A nanobody against 2,4-dihydroxyhept-2-ene-1,7-dioic acid aldolase

The binder covered a surface of β-strands and adjoining loops on this aldolase from Pseudomonadota, where isoleucines lay among polar and charged side chains. All structures and binding outcomes were computed, and none was measured.

Target sequence: MTTQTLTATSIANIRTEKARGYLIQLCKHFAHKIDATFADNKGRIAFGAGVCELNAEDENILIAQVSTANETQLTTLEDVVERHLKRFALKEELSVQWVRD

Starting nanobody sequence: QVQLQESGGGLVQPGGSLRLSCAASGSFRRFVFMGWYRQAPGKQREQVATIFPDGDTSYADSVKGRFTISRDNAKNTVYLQMNSLKPEDTAVYYCNAYTLTRRGELERSWGQGTQVTVSS

The predicted pose of the binder on its target:
Amino acid sequence: MTTQTLTATSIANIRTEKARGYLIQLCKHFAHKIDATFADNKGRIAFGAGVCELNAEDENILIAQVSTANETQLTTLEDVVERHLKRFALKEELSVQWVRD
Amino acid sequence: QVQLQESGGGLVQPGGSLRLSCAASGSFRRFVFMGWYRQAPGKQREQVATIFPDGDTSYADSVKGRFTISRDNAKNTVYLQMNSLKPEDTAVYYCNAYTLTRRGELERSWGQGTQVTVSS
């Protein structure tokens, strides 16, 4: 029985005037399947492979932080989060650039 | 914990210029981004300018073409060059930063603010 430590981290700064809206939409989308919650301008989605934390305190920037046990899982989670955000963004093209720790 | 110290505010005539500085100190892994907000009496705090780690910037419409944000990474300092100042720019200017802590947590920090007054 091993407890995984989430030491691999990646952050994207996503410039959009709809930061809070996308945060809510992403959390609501995953809440049907997994532990996903939001309050105020912050969200948390507990994927099996790791965690995505969302921050929309700046109205024009959605911060997405993903954390996993290793870089392979990090790549997977980055892709999951990015694909869903881009799918939600029907009327704009989001630029998502992940910066790894 | 990150501490932010603003400087460079003051009284200036319309059409004049000021340069604000914000020096960051403390223990953190890295910046996620830094920027400036301002708050005039009786108004809500509003975004003025933001600078990202890759050097990209963002500005409020009311200051585009007049204000320039820049950064000196070696000094952990961000600057706001304010040109062609107008009375409507009168406000307390706050530096803010989002940092990644050494434990991997996002932290938002604010400076104490520096007064900019543009008066005839």
């Amino acid at each position: 029985m091993t407890t995984q430590t989430l030491t691999a981290t990646s952050i994207a700064n996503i410039r959009t005037e709809k930061a809070r809206g996308y945060l809510i939409q992403l959390c609501k989308h995953f809440a049907h399947k997994i532990d996903a919650t939001f309050a105020d301008n912050k969200g948390r989605i507990a994927f099996g492979a790791g965690v995505c934390e969302l921050n929309a305190e700046d109205e024009n920037i959605l911060i997405a932080q993903v954390s996993t046990a290793n870089e392979t899982q990090l790549t997977t989670l980055e892709d999951v989060v990015e694909r869903h955000l881009k799918r939600f963004a029907l009327k704009e093209e989001l630029s998502v650039q992940w910066v790894r720790d | 914990q990150v501490q932010l110290q603003e400087s460079g505010g003051g009284l200036v005539q319309p059409g004049g210029s000021l340069r604000l500085s914000c020096a960051a100190s403390g223990s953190f892994r890295r910046f996620v981004f830094m920027g400036w907000y301002r708050q005039a009496p009786g108004k809500q705090r509003e975004q003025v300018a933001t600078i990202f780690p890759d050097g990209d910037t963002s500005y409020a419409d009311s200051v585009k073409g007049r204000f320039t944000i820049s950064r000196d990474n070696a000094k952990n300092t961000v600057y706001l060059q304010m040109n062609s100042l107008k009375p409507e720019d009168t406000a307390v200017y706050y530096c803010n930063a989002y940092t990644l802590t050494r434990r991997g947590e996002l932290e938002r920090s604010w400076g104490q603010g520096t007064q900019v007054t543009v008066s005839s």

Numbering ran sequentially along each chain, without an antibody scheme. The target's strands presented Ile11, Ile61 and Ile63 alongside Asn13, Arg15, Asn55 and Gln65, while its loops supplied Glu57, Asp58 and Asp101. Every mutation was made in the binder, and each design was compared with the reference, the best design so far.

1. Tyr98→Asn/Gly104→Ala, both in CDR3, lowered predicted affinity sharply relative to the starting design. Tyr98 had rested on target Ile63, and the Gly104 backbone had hydrogen-bonded to target Gln65. No reliable complex emerged. Losing the ring over the isoleucine was a plausible cause, although the mutations were not separated.

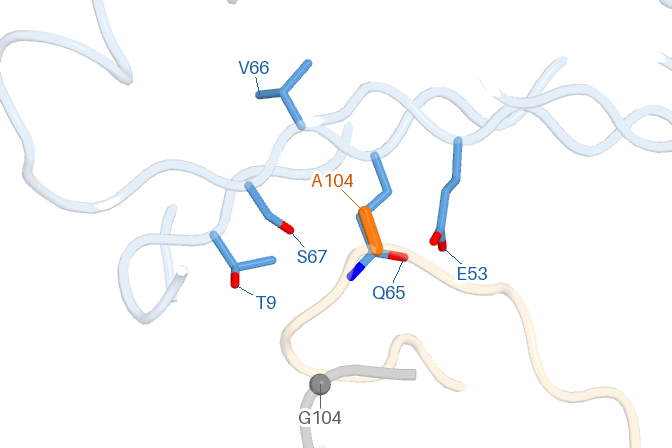
Gly104→Ala, laid onto the earlier pose near target Thr9 and Gln65, with the old side chain gray, the new one orange and target residues blue. The close-ups each come from a single predicted structure, whose polar contacts are dashed; some don't hold up in repeat predictions, and the text doesn't count them.

2. Predicted binding rose with Phe33→Tyr/Gly104→Leu. In CDR1, Tyr33 kept the ring's contacts with target Ile61 and Ile63, lost that with Asn13 and added a hydrogen bond to Asp58. Leu104 retained the backbone bond to target Gln65 and reached Thr9 with its side chain. Either addition could have helped, and both were carried into the new reference.

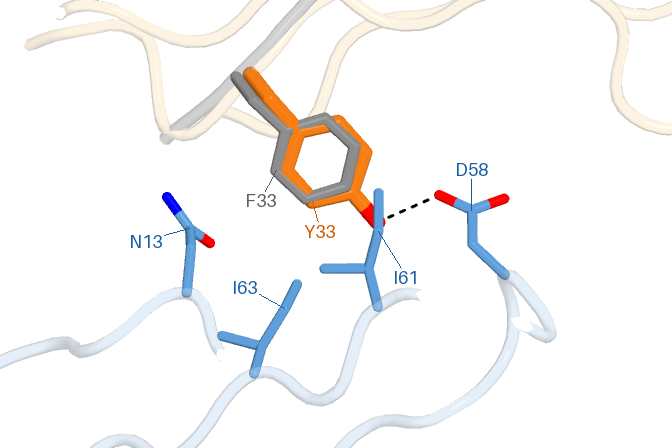
Phe33→Tyr beside target Asp58, Ile61 and Ile63.

3. With Phe52→His/Tyr98→His, the binder was predicted to grip the target far less well. Phe52, in CDR2, had lain against target Asn13, Arg15 and Ile61. Tyr98 had covered target Ile63 and hydrogen-bonded to Asn55 and Glu57. The model found no dependable pose, perhaps because smaller, more polar rings suited the isoleucines poorly.

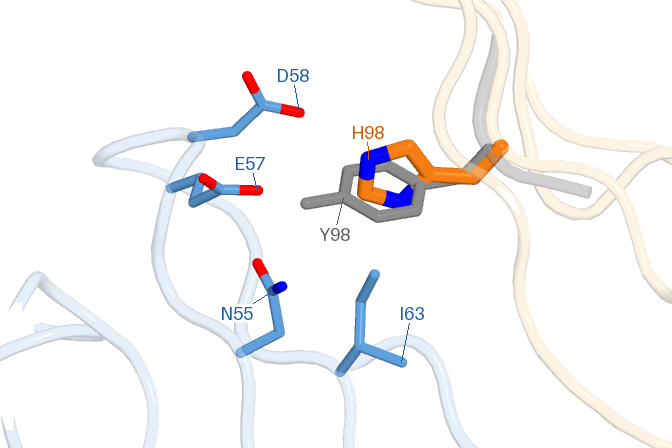
Tyr98→His, laid onto the earlier pose near target Asn55, Glu57 and Ile63.

4. Arg30→Ala/Ser58→Thr gave a looser predicted binder than the reference. Arg30, in CDR1, had contacted target Val99 and formed a salt bridge with Asp101, which alanine only grazed. Binder position 58, in CDR2, made no lasting contact in either form, so the lost charge pair was the likelier explanation.

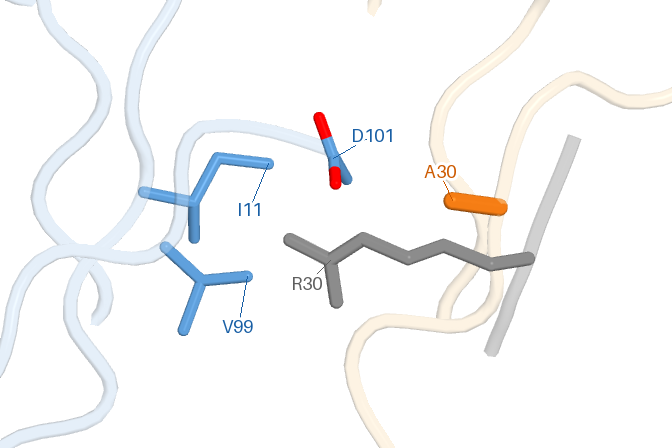
Arg30→Ala near target Val99 and Asp101.

5. Predicted affinity decreased following Val32→Ser/Phe52→Gln. Ser32, in CDR1, kept the backbone bond to target Asn13 but lost valine's contact with Ile11. Gln52 stayed against target Asn13 and Arg15 but left Ile61. Both new side chains hydrogen-bonded to Asn13, which apparently did not repay the lost hydrophobic packing.

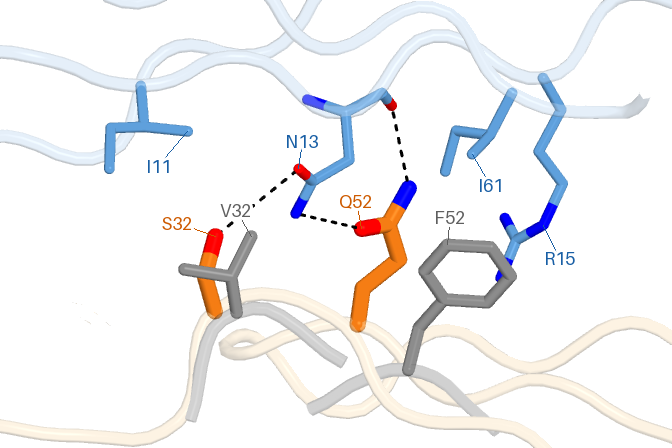
Val32→Ser and Phe52→Gln among target Ile11, Asn13, Arg15 and Ile61.

6. Pro53→Ser, in CDR2, lowered predicted affinity greatly and left the binder without a reliable pose. Proline had only brushed target Asn13, so contacts did not explain the result. Its rigid ring may have held the loop in shape.

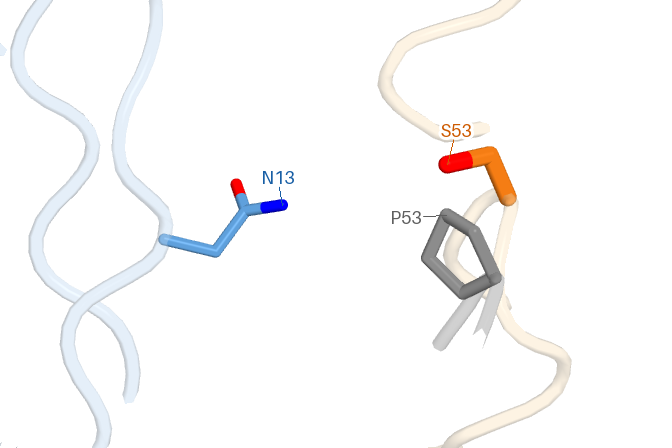
Pro53→Ser near target Asn13.

7. Modelled binding dropped steeply with Arg30→Ser/Asp54→Tyr, and no dependable complex formed. Serine could not reproduce the salt bridge from Arg30 to target Asp101. Asp54, in CDR2, had made no persistent contact in this reference, but a bulky replacement might still have disturbed the loop.

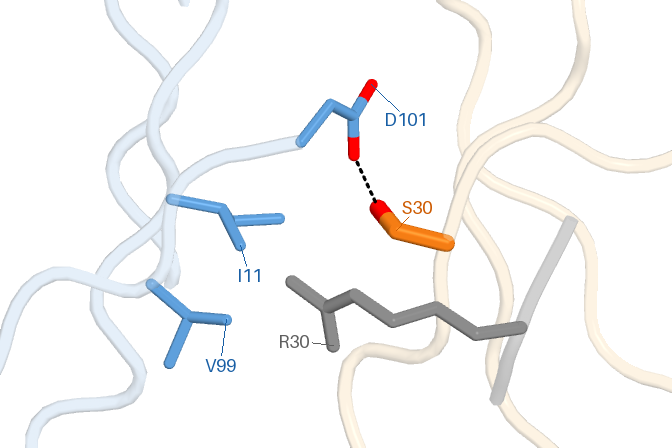
Arg30→Ser near target Val99 and Asp101.

8. With Tyr33→Phe/Asp56→His, the predicted grip was about the same. Phe33 lost the hydrogen bond to target Asp58 but stayed on Ile61 and Ile63. In CDR2, His56 lay against target Arg15, where aspartate had formed a salt bridge. Neither polar interaction seemed essential, and the reference was retained.

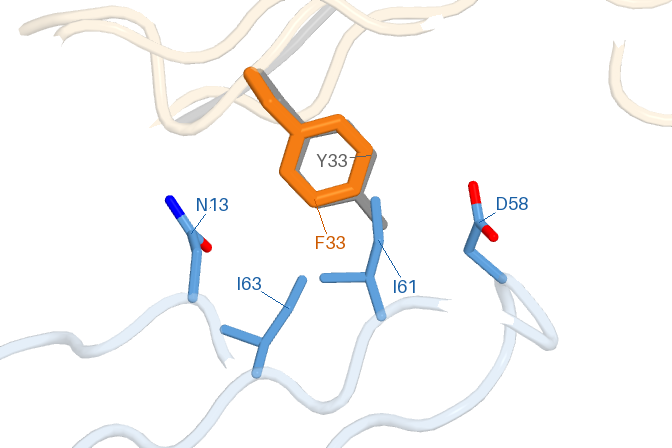
Tyr33→Phe beside target Asp58, Ile61 and Ile63.

9. Tyr98→Phe yielded a tighter predicted binder, which became the reference. Removing the hydroxyl ended the hydrogen bonds to target Asn55 and Glu57, yet the ring packed against both and against Ile63. The site apparently valued the ring itself, and the hydroxyl's bonds may not have offset the cost of shedding water.

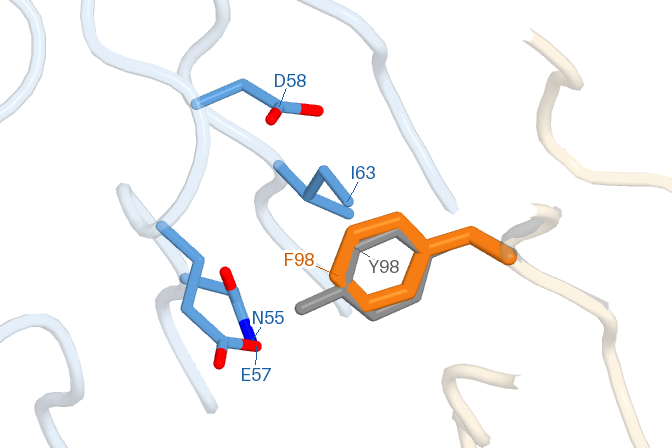
Tyr98→Phe among target Asn55, Glu57 and Ile63.

10. Predicted affinity was maintained following Tyr33→Phe/Asp54→Asn. Phe33 again kept target Ile61 and Ile63 while releasing Asp58. In the current reference, Asp54 formed a salt bridge with target Arg15, whereas Asn54 hydrogen-bonded to Gln97. These polar contacts appeared exchangeable, and neither mutation was adopted from this design.

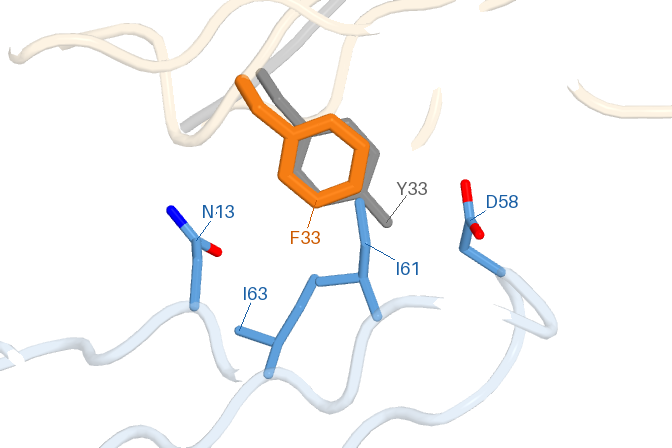
Tyr33→Phe near target Asp58, Ile61 and Ile63.

11. Phe98→Thr lowered predicted affinity substantially. Threonine held none of the ring's contacts with target Asn55, Glu57 and Ile63. The pose shifted, pulling binder Val32 away from target Ile11 and Asn13, and binder Tyr33 off Ile63. The ring therefore seemed to anchor the wider interface.

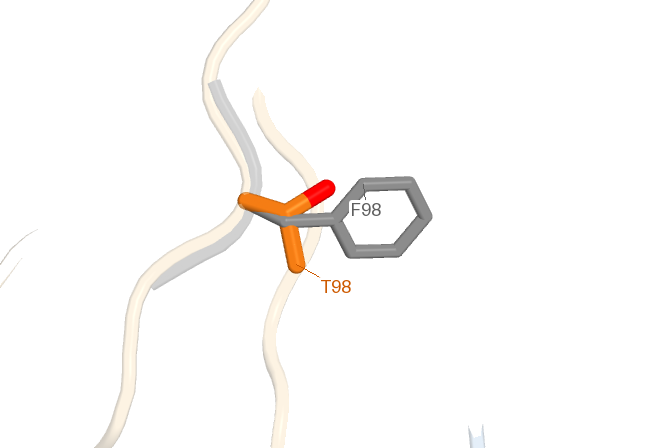
Phe98→Thr, with the old binder laid onto the new pose and no target residue close enough to draw.

12. Computed binding dropped with Arg108→Tyr, in CDR3. Arginine had lain along target Glu57 and formed a salt bridge with Asp58. Tyrosine touched both but carried no charge. Despite new framework contacts with target Asn60, the result suggested that this acidic loop preferred a positive partner.

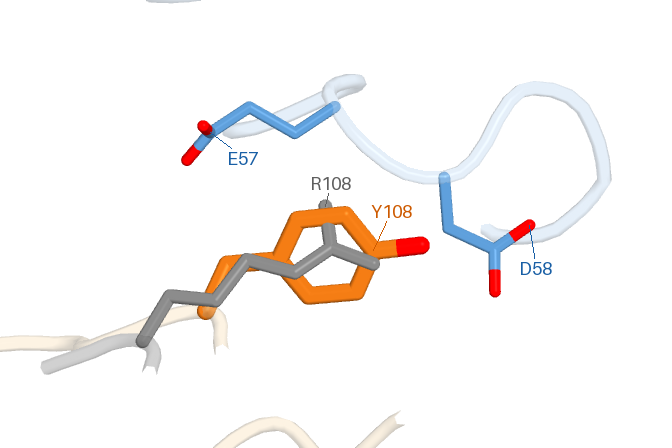
Arg108→Tyr beside target Glu57 and Asp58.

13. With Leu100→Tyr, in CDR3, the binder was expected to hold the target far more weakly. Leucine had fitted against target Ile11 and Asp101, whereas the mutant could not be placed reliably. The longer, rigid side chain may have been too large for that space.

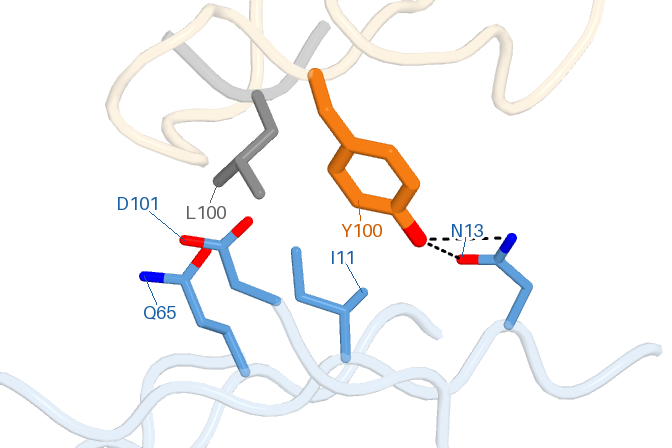
Leu100→Tyr near target Ile11, Gln65 and Asp101.

14. Asp56→Phe/Leu100→Asn produced a much looser predicted binder with no trustworthy pose. It removed the charge that paired with target Arg15 and put a polar amide where leucine had met target Ile11. The earlier tolerance of His56 pointed toward position 100, although the bulk of Phe56 could also have contributed.

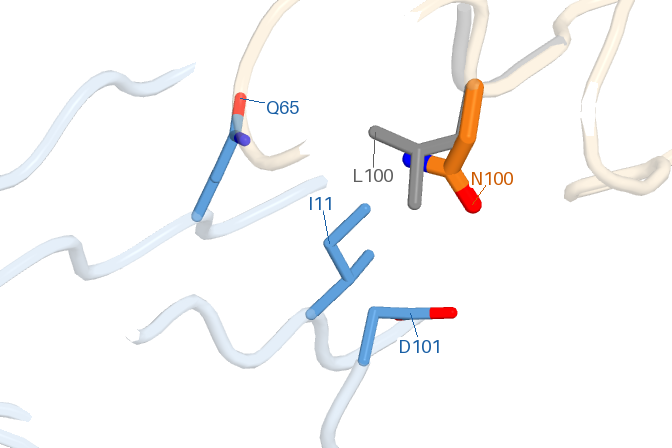
Leu100→Asn, laid onto the earlier pose near target Ile11 and Asp101.

15. Predicted affinity decreased markedly following Phe52→Met/Leu104→Ile. Methionine kept target Asn13 and Arg15 but lost Ile61. Leu104 had contacted target Thr7 and Thr9 and bonded through its backbone to Gln65, while Ile104 merely skimmed Glu53 and Gln65. Packing on target Ile11 and Ile63 also diminished. Either the missing ring or branching nearer the backbone could have been responsible.

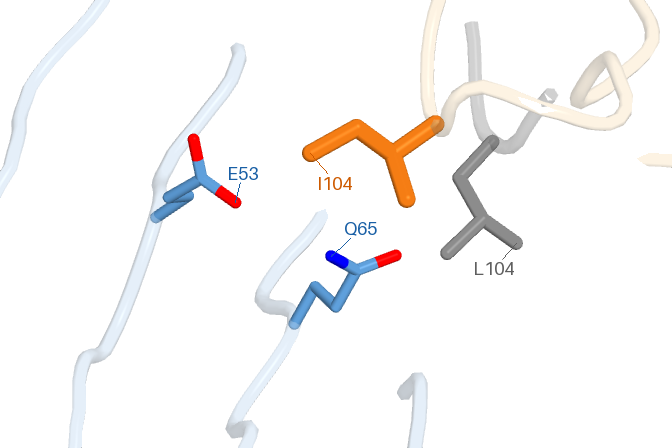
Leu104→Ile near target Glu53 and Gln65, with the old binder laid onto the new pose.

16. Asp54→Asn/Leu106→Ile raised predicted affinity, and both mutations were kept. Asn54 again traded the salt bridge with target Arg15 for a hydrogen bond to Gln97. In CDR3, Ile106 preserved leucine's contact with target Ile63 and also reached Gln65. Because Asn54 had appeared in a neutral design, Ile106 was a plausible contributor, but it was never tested alone.

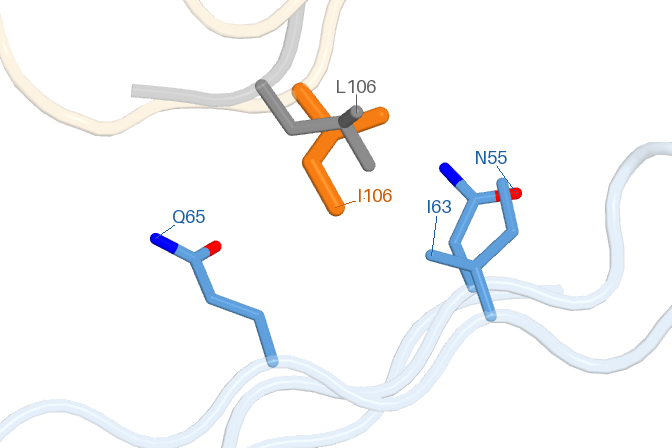
Leu106→Ile beside target Asn55, Ile63 and Gln65.

Design 16 was the best overall and was predicted to bind far better than the start, with a confidently modelled interface. It carried Phe33→Tyr/Asp54→Asn/Tyr98→Phe/Gly104→Leu/Leu106→Ile.

Final sequence: QVQLQESGGGLVQPGGSLRLSCAASGSFRRFVYMGWYRQAPGKQREQVATIFPNGDTSYADSVKGRFTISRDNAKNTVYLQMNSLKPEDTAVYYCNAFTLTRRLEIERSWGQGTQVTVSS

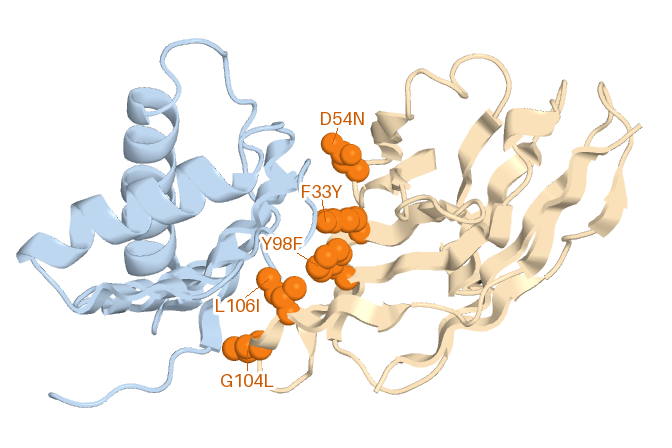
The final complex, with the target pale blue, the binder pale orange and side chains differing from the start as orange spheres.

Overall, the predictions favored hydrophobic cover for target Ile11, Ile61 and Ile63. On the binder, this meant phenylalanine at 52 and 98, either tyrosine or phenylalanine at 33, and the aliphatic Val32, Leu100 and Ile106. At the margins, they favored Arg30 facing target Asp101, Arg108 facing the Glu57–Asp58 loop, and Leu104 with its backbone bonded to target Gln65. Binder Pro53 was worth preserving, while positions 54 and 56 tolerated some polar substitution. The changes to avoid were small or polar residues over the isoleucines, even when they added hydrogen bonds, a bulky ring at 100, and removal of either of those arginines.